The target is a bacterial DUF5615 domain-containing protein.

Target sequence: MRIILDNCTPAPLRRHLVGHEVTLAAQRGWAALSNGDLIKVAESEFDLLITCDRNLRYQQNLTGRTIAILELGVQQWPDLKPLAPMVAQAVDTISPGQYLIILERE

Starting minibinder: MEIIVKVNGNSFTYLVKKITDEVKNYVLSDWADYKIDTLTPISDGKTIKYKMIIEGGKQKFIKISEN

In silico complex, binder last:
């Protein structure tokens, strides 16, 4: 898949997404875009957006999108690293238009 | 394991390691300001479906089916 990581998503996650084409939002000059604007520019070029921003889910304009969204429940690499196998599996199974949320709770 | 939440025509799927009361409560708190249409925990291919009702001004979930 063609995957874009938003600016808040820890870049080391890329190493765990083997077999995918991974782009950082900063590489496209999109680091400062709002969630809605990021989705608009990414939707035509990417299959999946990975984000740490919980506020994206509350936006009313999510229906009808083909870009998949994977929301991470943590923002720091040390907290995300143990979840990387779960993230990789979610990336391998996510479908167009799906919104998945990784939730690490005991 | 998964918990599927439907809100305002949108579907959100939580991927969780284990479905516990703490996890279910966390998911409910994520949507405390919104009307949840359905909440569906899925464990090992087994689906538990809940119906939302409003009681005392708050959302409450009643188990309606188990696959």
């Amino acid at each position: 898949m063609r995957i874009i990581l938003d600016n808040c998503t820890p870049a080391p996650l890329r190493r765990h997404l083997v077999g995918h084409e991974v782009t950082l939002a900063a590489q496209r000059g999109w680091a400062a875009l709002s969630n809605g604007d990021l989705i608009k520019v990414a939707e035509s070029e990417f299959d999946l957006l990975i984000t740490c921003d919980r506020n994206l889910r509350y936006q009313q304009n999510l229906t009808g999108r083909t870009i998949a969204i994977l929301e991470l429940g943590v923002q720091q690499w040390p907290d995300l690293k143990p979840l990387a196998p779960m993230v990789a599996q979610a990336v391998d199974t996510i479908s167009p238009g799906q919104y998945l949320i990784i939730l690490e709770r005991e | 394991m998964e918990i599927i939440v439907k809100v305002n025509g949108n579907s959100f799927t939580y991927l969780v390691k284990k479905i516990t009361d703490e996890v279910k409560n966390y998911v409910l708190s994520d949507w405390a300001d919104y009307k949840i249409d359905t909440l569906t925990p899925i464990s090992d291919g087994k689906t538990i479906k809940y119906k939302m009702i409003i009681e005392g001004g708050k959302q409450k979930f009643i188990k309606i089916s188990e696959n």

Every structure and binding effect here is a computational call from a predicted model, not a measurement.

## Variant 1: F12M/Y14F

On the binder's second strand, Phe12 packs against the target's Arg57, Leu62 and Tyr99, while Tyr14 hydrogen-bonds to Arg57 and rests on Ile101 and Leu103. What does F12M/Y14F do to binding?

Prediction: Binding becomes much weaker, with no reliable pose. Losing the ring at 12, the hydroxyl at 14 or both could be responsible. The starting design remains the current lead.

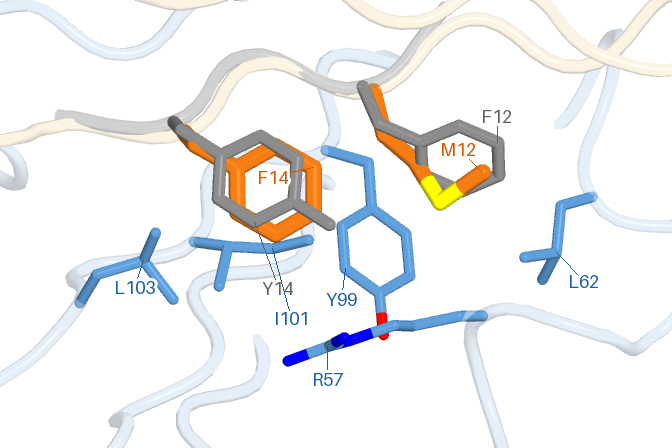
F12M/Y14F near the target's Arg57, Tyr99 and Ile101, with old side chains gray, new ones orange and target residues blue. Throughout, dashed lines are the polar contacts of just the one model drawn; the description keeps to bonds found in a majority of the models.

## Variant 2: F12L/Y14W/L15Y/V23L

Further along that strand, Leu15 pairs backbones with the target's Ile101 and Leu103 and touches Ala90, Leu100 and Ile102. Val23, on the binder's first helix, grazes target Leu103 and Arg105. Does F12L/Y14W/L15Y/V23L impair binding?

Prediction: Yes, severely. No convincing complex forms, so the four replacements cannot be judged separately.

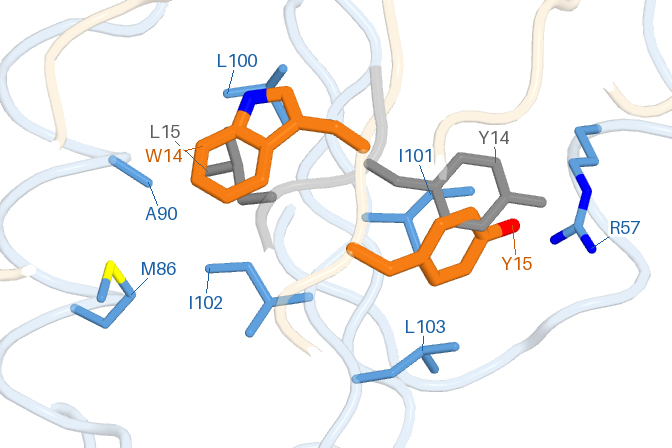
L15Y and Y14W beside the target's Arg57 and Leu100 through Leu103.

## Variant 3: F12I/T13I/V23L/Y34L

The binder's Thr13 makes backbone hydrogen bonds with target Tyr99 and Ile101 and touches Leu100. Its loop residue Tyr34 leans on target Tyr58. How would F12I/T13I/V23L/Y34L fare against the current lead?

Prediction: Likely far worse, with no dependable pose. Two aromatic rings go at once, which may cost too much packing.

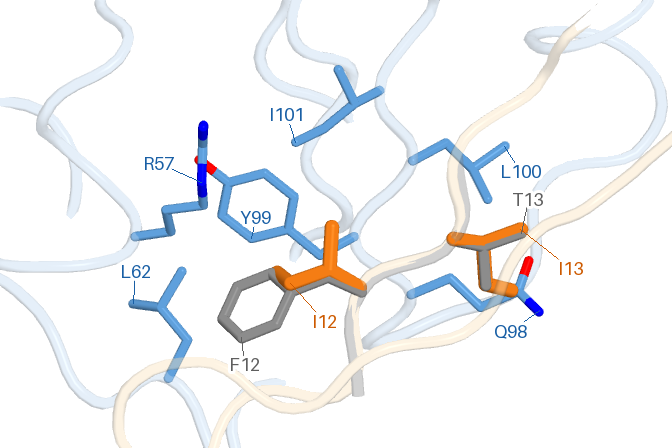
T13I and F12I near the target's Arg57, Tyr99 and Leu100.

## Variant 4: Y14K

The binder's Tyr14 bridges the target's Arg57 and the hydrophobic Ile101 and Leu103. What is the outcome of Y14K alone?

Prediction: A large reduction in binding, and no trustworthy pose. Lysine probably covers that patch poorly while bringing a positive charge near the arginine.

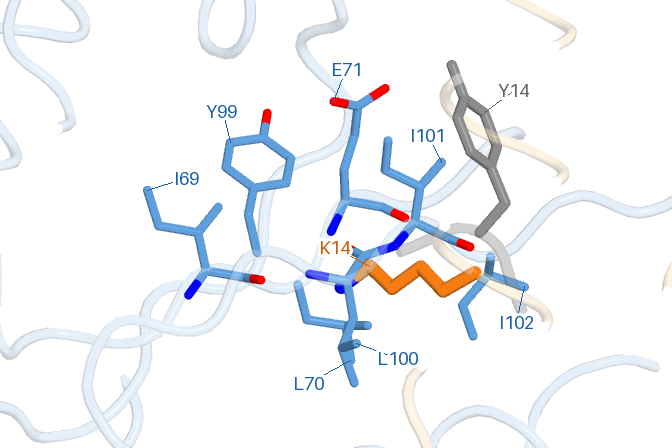
Y14K laid onto the earlier design's pose, near the target's Tyr99 through Ile102.

## Variant 5: Y26D

Tyr26, on the binder's first helix, lies against the target's Leu103 and Arg105. Does Y26D favor or disfavor binding?

Prediction: It disfavors binding. Asp26 forms a salt bridge with Arg105 but leaves Leu103, and the binder's Asn10 loses a backbone hydrogen bond to target Thr63. The charge pair seemingly cannot make up for the ring's packing.

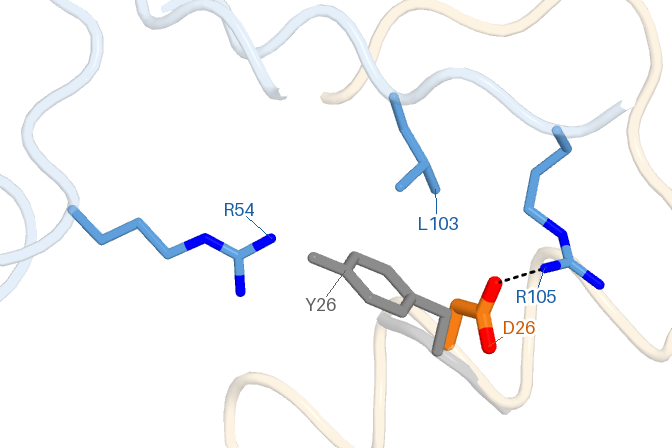
Y26D with the target's Arg54, Leu103 and Arg105.

## Variant 6: S11T/P41L

The binder's Ser11 only brushes target Tyr99, and Pro41, on its third strand, makes no lasting contact. What consequence does S11T/P41L have?

Prediction: Binding becomes stronger, and this is now the current lead. The contacts are essentially unchanged and do not explain the gain. Both new residues suit strands better, so they may steady the binder's fold.

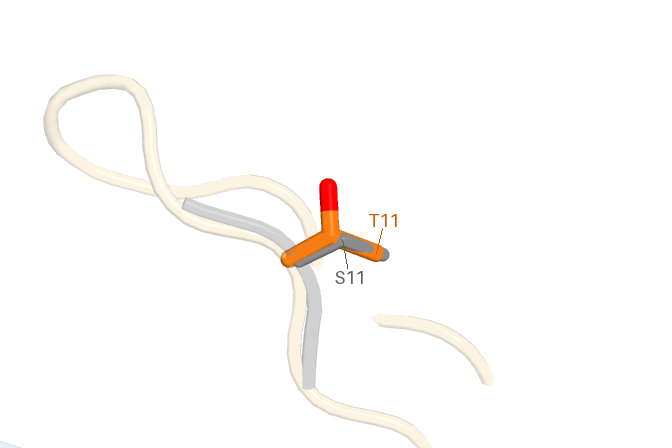
S11T, with no target residue close enough to draw.

## Variant 7: F12G/T13I

The binder's Phe12 sits among target Arg57, Leu62 and Tyr99, and Thr13 pairs with the target's strand. Does F12G/T13I impair binding?

Prediction: Yes, heavily, leaving no credible pose. Glycine removes the side chain and loosens strands, making it the likelier culprit, though neither replacement is tested alone.

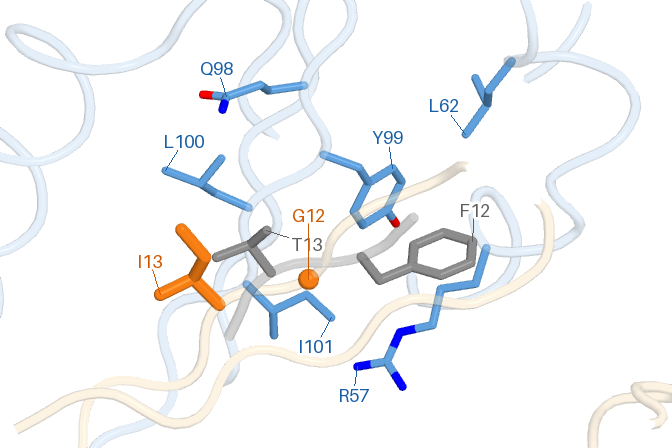
T13I and F12G near the target's Arg57, Leu62 and Tyr99.

## Variant 8: F12L/D30P

Asp30, on the binder's first helix, forms salt bridges with target Arg54 and Arg57 and a backbone hydrogen bond to Tyr58. Phe12 also touches that Arg57. How would F12L/D30P compare with the current lead?

Prediction: Likely far worse. Leu12 misses the target's Leu62, and Pro30 merely packs on Tyr58, giving up the polar contacts. Proline may also distort the helix.

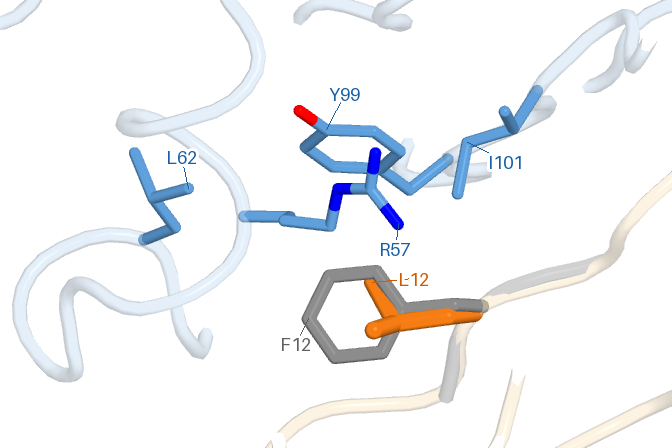
F12L with the target's Arg57, Leu62, Tyr99 and Ile101.

## Variant 9: Y14V/L15Y/V16T/Y34L

The binder's Tyr14, Leu15 and Val16 all meet target Leu103, while Tyr34 rests on target Tyr58. What comes of Y14V/L15Y/V16T/Y34L?

Prediction: A steep drop in binding. Strand pairing survives and Leu34 still reaches Tyr58, but Val14 cannot hydrogen-bond to target Arg57 and Thr16 scarcely touches Leu103. Those losses plausibly contribute.

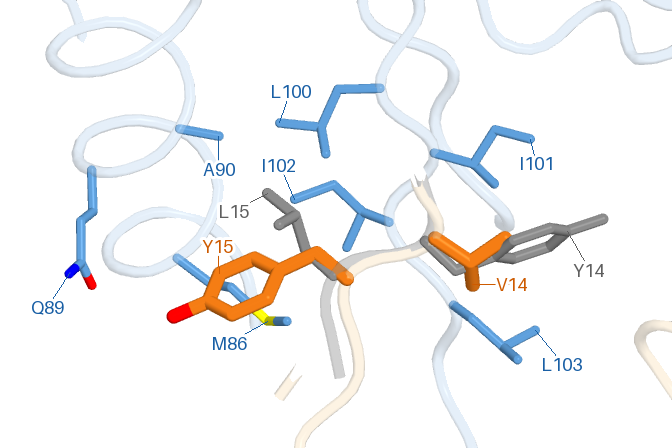
L15Y and Y14V near the target's Ala90 and Leu100 through Leu103.

## Variant 10: F12Y

The binder's Phe12 ring contacts target Arg57, Leu62 and Tyr99. Does F12Y, which adds a hydroxyl, help or hurt?

Prediction: It does neither, and Phe12 stays. Tyr12 keeps the packing on Arg57 and Tyr99, drops Leu62 and hydrogen-bonds to the Arg57 backbone. The shared ring is probably what counts.

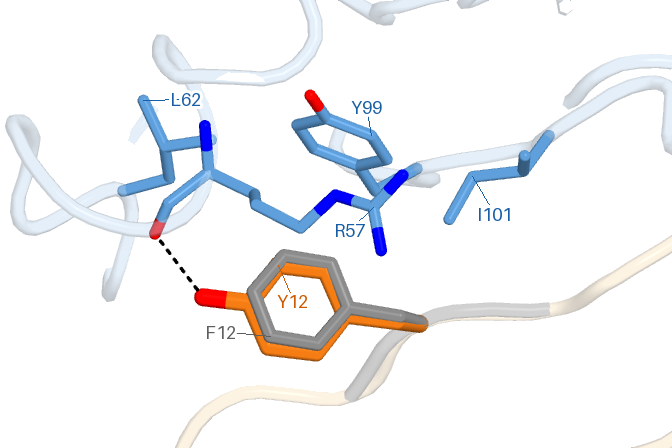
F12Y among the target's Arg57, Leu62, Tyr99 and Ile101.

## Variant 11: Q59R

Gln59, on the binder's fifth strand, has no persistent contact with the target. What does Q59R do to binding?

Prediction: Binding becomes stronger, and Q59R joins the current lead. Arg59 makes no lasting contact either, so the interface offers no explanation.

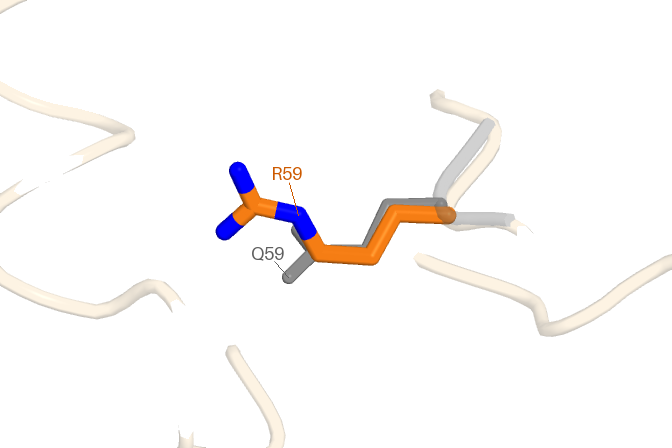
Q59R, with no target residue near enough to show.

## Variant 12: N10E/F12L/Y14F/D30E

The binder's Asn10 now only skims target Gln59, Leu62 and Thr63, while Phe12, Tyr14 and Asp30 converge on target Arg57. Does N10E/F12L/Y14F/D30E impair binding?

Prediction: Yes, greatly. Glu10 gains hydrogen bonds to target Leu62 and Thr63 and a salt bridge to Arg65, and Glu30 keeps its arginine pairings. But Leu12 leaves Leu62, Phe14 cannot hydrogen-bond to Arg57, and the binder's Trp31 slips off that arginine. The new polar contacts apparently cannot offset this.

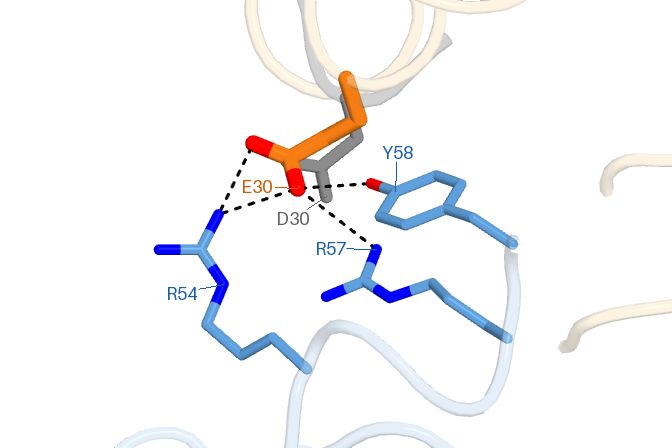
D30E with the target's Arg54, Arg57 and Tyr58.

## Variant 13: Y34F

The binder's Tyr34 packs on target Tyr58. How would Y34F fare against the current lead?

Prediction: Likely on par, so Tyr34 is kept. Phe34 packs on the same residue, suggesting the hydroxyl adds little.

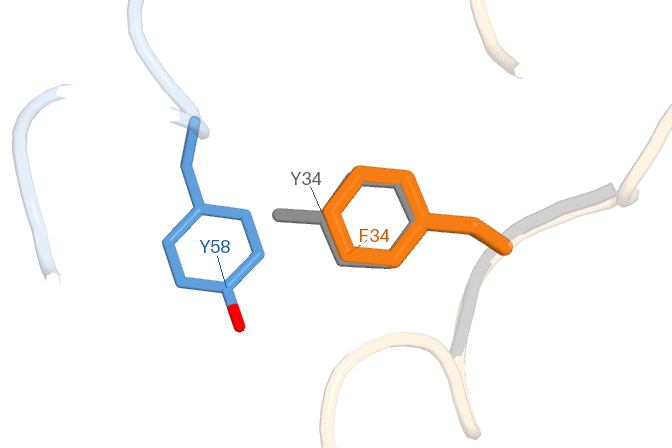
Y34F beside the target's Tyr58.

## Variant 14: F12V/T13N/Y26H/W31F

Trp31, on the binder's first helix, packs against target Arg57 and Tyr58. Phe12 and Thr13 lie along the target's strand, and Tyr26 covers its Leu103 and Arg105. What is the outcome of F12V/T13N/Y26H/W31F?

Prediction: A large reduction in binding. His26 adds a hydrogen bond to Arg105, but Val12 loses Arg57 and Leu62, Asn13 loses Leu100, and Phe31 has no stable hold on the target. The smaller side chains probably leave Arg57 underpacked.

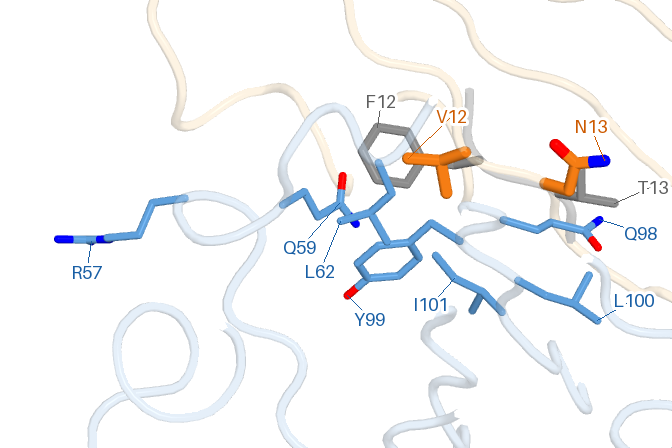
T13N and F12V near the target's Arg57, Tyr99 and Leu100.

## Variant 15: T13L/L15I

The binder's Thr13 and Leu15 both pair with the target's strand and touch its Leu100. Is T13L/L15I favorable for binding?

Prediction: It is unfavorable. Both new residues keep the same partners, so their contacts give no clear reason. Elsewhere, the binder's Asp30 trades its backbone hydrogen bond from target Tyr58 to Arg54, hinting at a shifted helix.

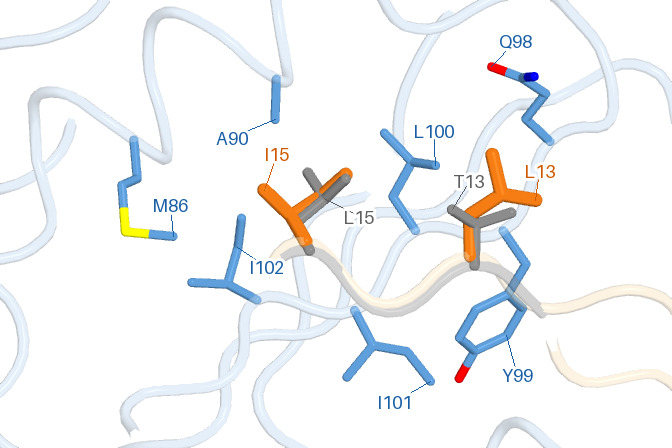
L15I and T13L near the target's Leu100, Ile101 and Ile102.

## Variant 16: T11I/V23D/D30V/W31Q

The binder's Thr11 grazes target Tyr99, Val23 now packs on target Arg105, and Asp30 and Trp31 engage target Arg57 and Tyr58. What follows from T11I/V23D/D30V/W31Q?

Prediction: Binding becomes much weaker. Asp23 gains a salt bridge to Arg105, but Val30 forfeits those to Arg54 and Arg57, and Gln31 loses steady contact. The weakened grip around Arg57 is the probable cause.

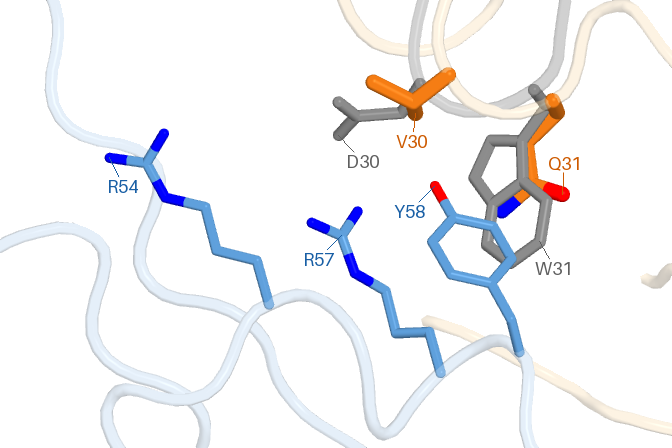
D30V and W31Q with the target's Arg54, Arg57 and Tyr58.

## Variant 17: E2K/E22N/D30E/M52Q

The binder's Glu2 and Met52 sit on strands without regular target contact. On its first helix, Glu22 barely reaches target Arg105 and Glu106, and Asp30 pairs with target Arg54 and Arg57. Does E2K/E22N/D30E/M52Q impair binding?

Prediction: No, it improves binding, and all four enter the current lead. Asn22 packs on Arg105 and Glu106 and hydrogen-bonds to the Glu106 backbone. Glu30 keeps Arg57 but loses Arg54, while Lys2 and Gln52 stay off the interface. Removing a negative charge near Glu106 may help, though no replacement is isolated.

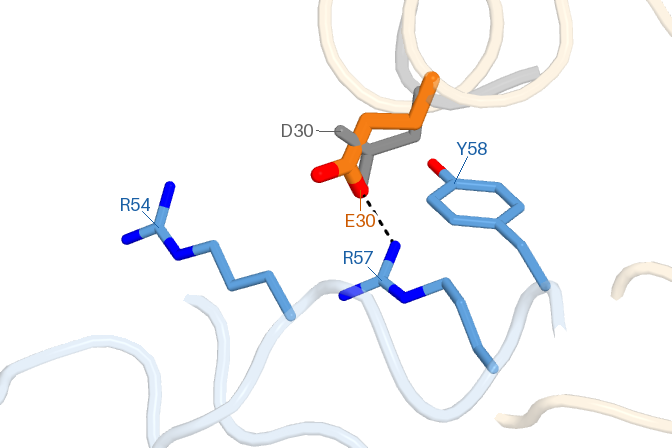
D30E beside the target's Arg54, Arg57 and Tyr58.

## Variant 18: F12I/L15F/Y26E/E30Q

The binder's Phe12 and Glu30 hold target Arg57, Leu15 touches target Leu100 and Ile102, and Tyr26 now hydrogen-bonds to target Arg54 besides its usual packing. How would F12I/L15F/Y26E/E30Q fare?

Prediction: Likely far worse than the current lead. Glu26 forms salt bridges with target Arg54 and Arg105, and Phe15 reaches Ala90. However, Ile12 leaves Arg57 and Leu62, and Gln30 offers Arg57 only a hydrogen bond. Again, neglecting Arg57 may outweigh the gains.

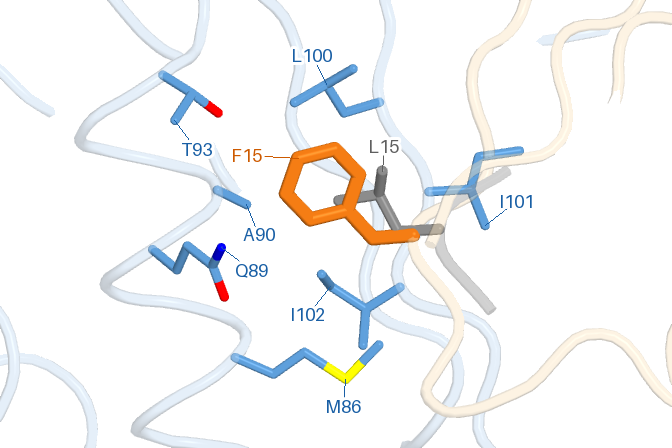
L15F near the target's Met86, Ala90, Leu100 and Ile102.

## Variant 19: Y34W

The binder's Tyr34 still rests on target Tyr58. What is the outcome of Y34W?

Prediction: No meaningful shift, and Tyr34 stays. The larger ring finds no new partner, so the three aromatics appear interchangeable here.

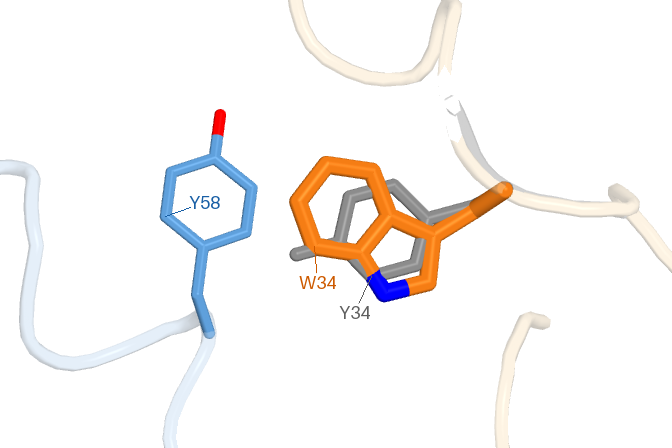
Y34W beside the target's Tyr58.

## What this target wants

The best design is variant 17, which carries E2K/S11T/E22N/D30E/P41L/M52Q/Q59R and is predicted to bind far better than the start, with a confidently modelled interface.

Final sequence: MKIIVKVNGNTFTYLVKKITDNVKNYVLSEWADYKIDTLTLISDGKTIKYKQIIEGGKRKFIKISEN

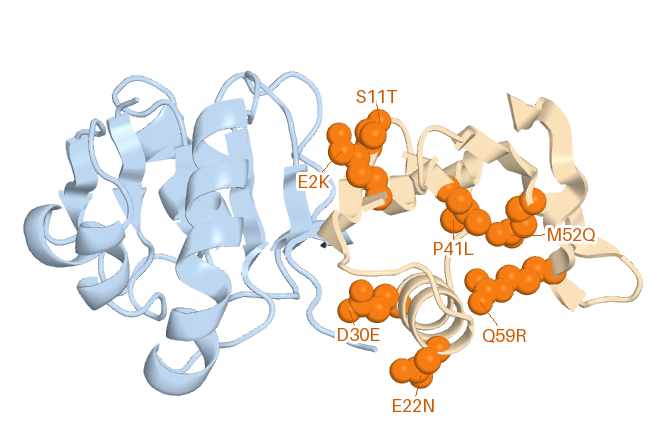
The final complex, with the target pale blue, the binder pale orange and side chains that differ from the start as orange spheres.

The predictions favor a binder strand paired with the target's Tyr99 through Leu103, carrying Phe or Tyr at 12, then Thr13, Tyr14, Leu15 and Val16. On the binder's helix, they favor an acid at 30 and Trp31 against target Arg57 and Tyr58, with Tyr26 over target Leu103 and Arg105. A neutral polar residue at 22 suits the target's Glu106 in the best model, and any of the three aromatics serves at 34. Positions off the interface are worth exploring too, as Q59R suggests.

The predictions disfavor lysine at 14 and trading Tyr26 for an acid, even when a salt bridge results. Every variant with a nonaromatic residue at 12, no acid at 30 or no tryptophan at 31 also fares far worse in the models, although always alongside other replacements.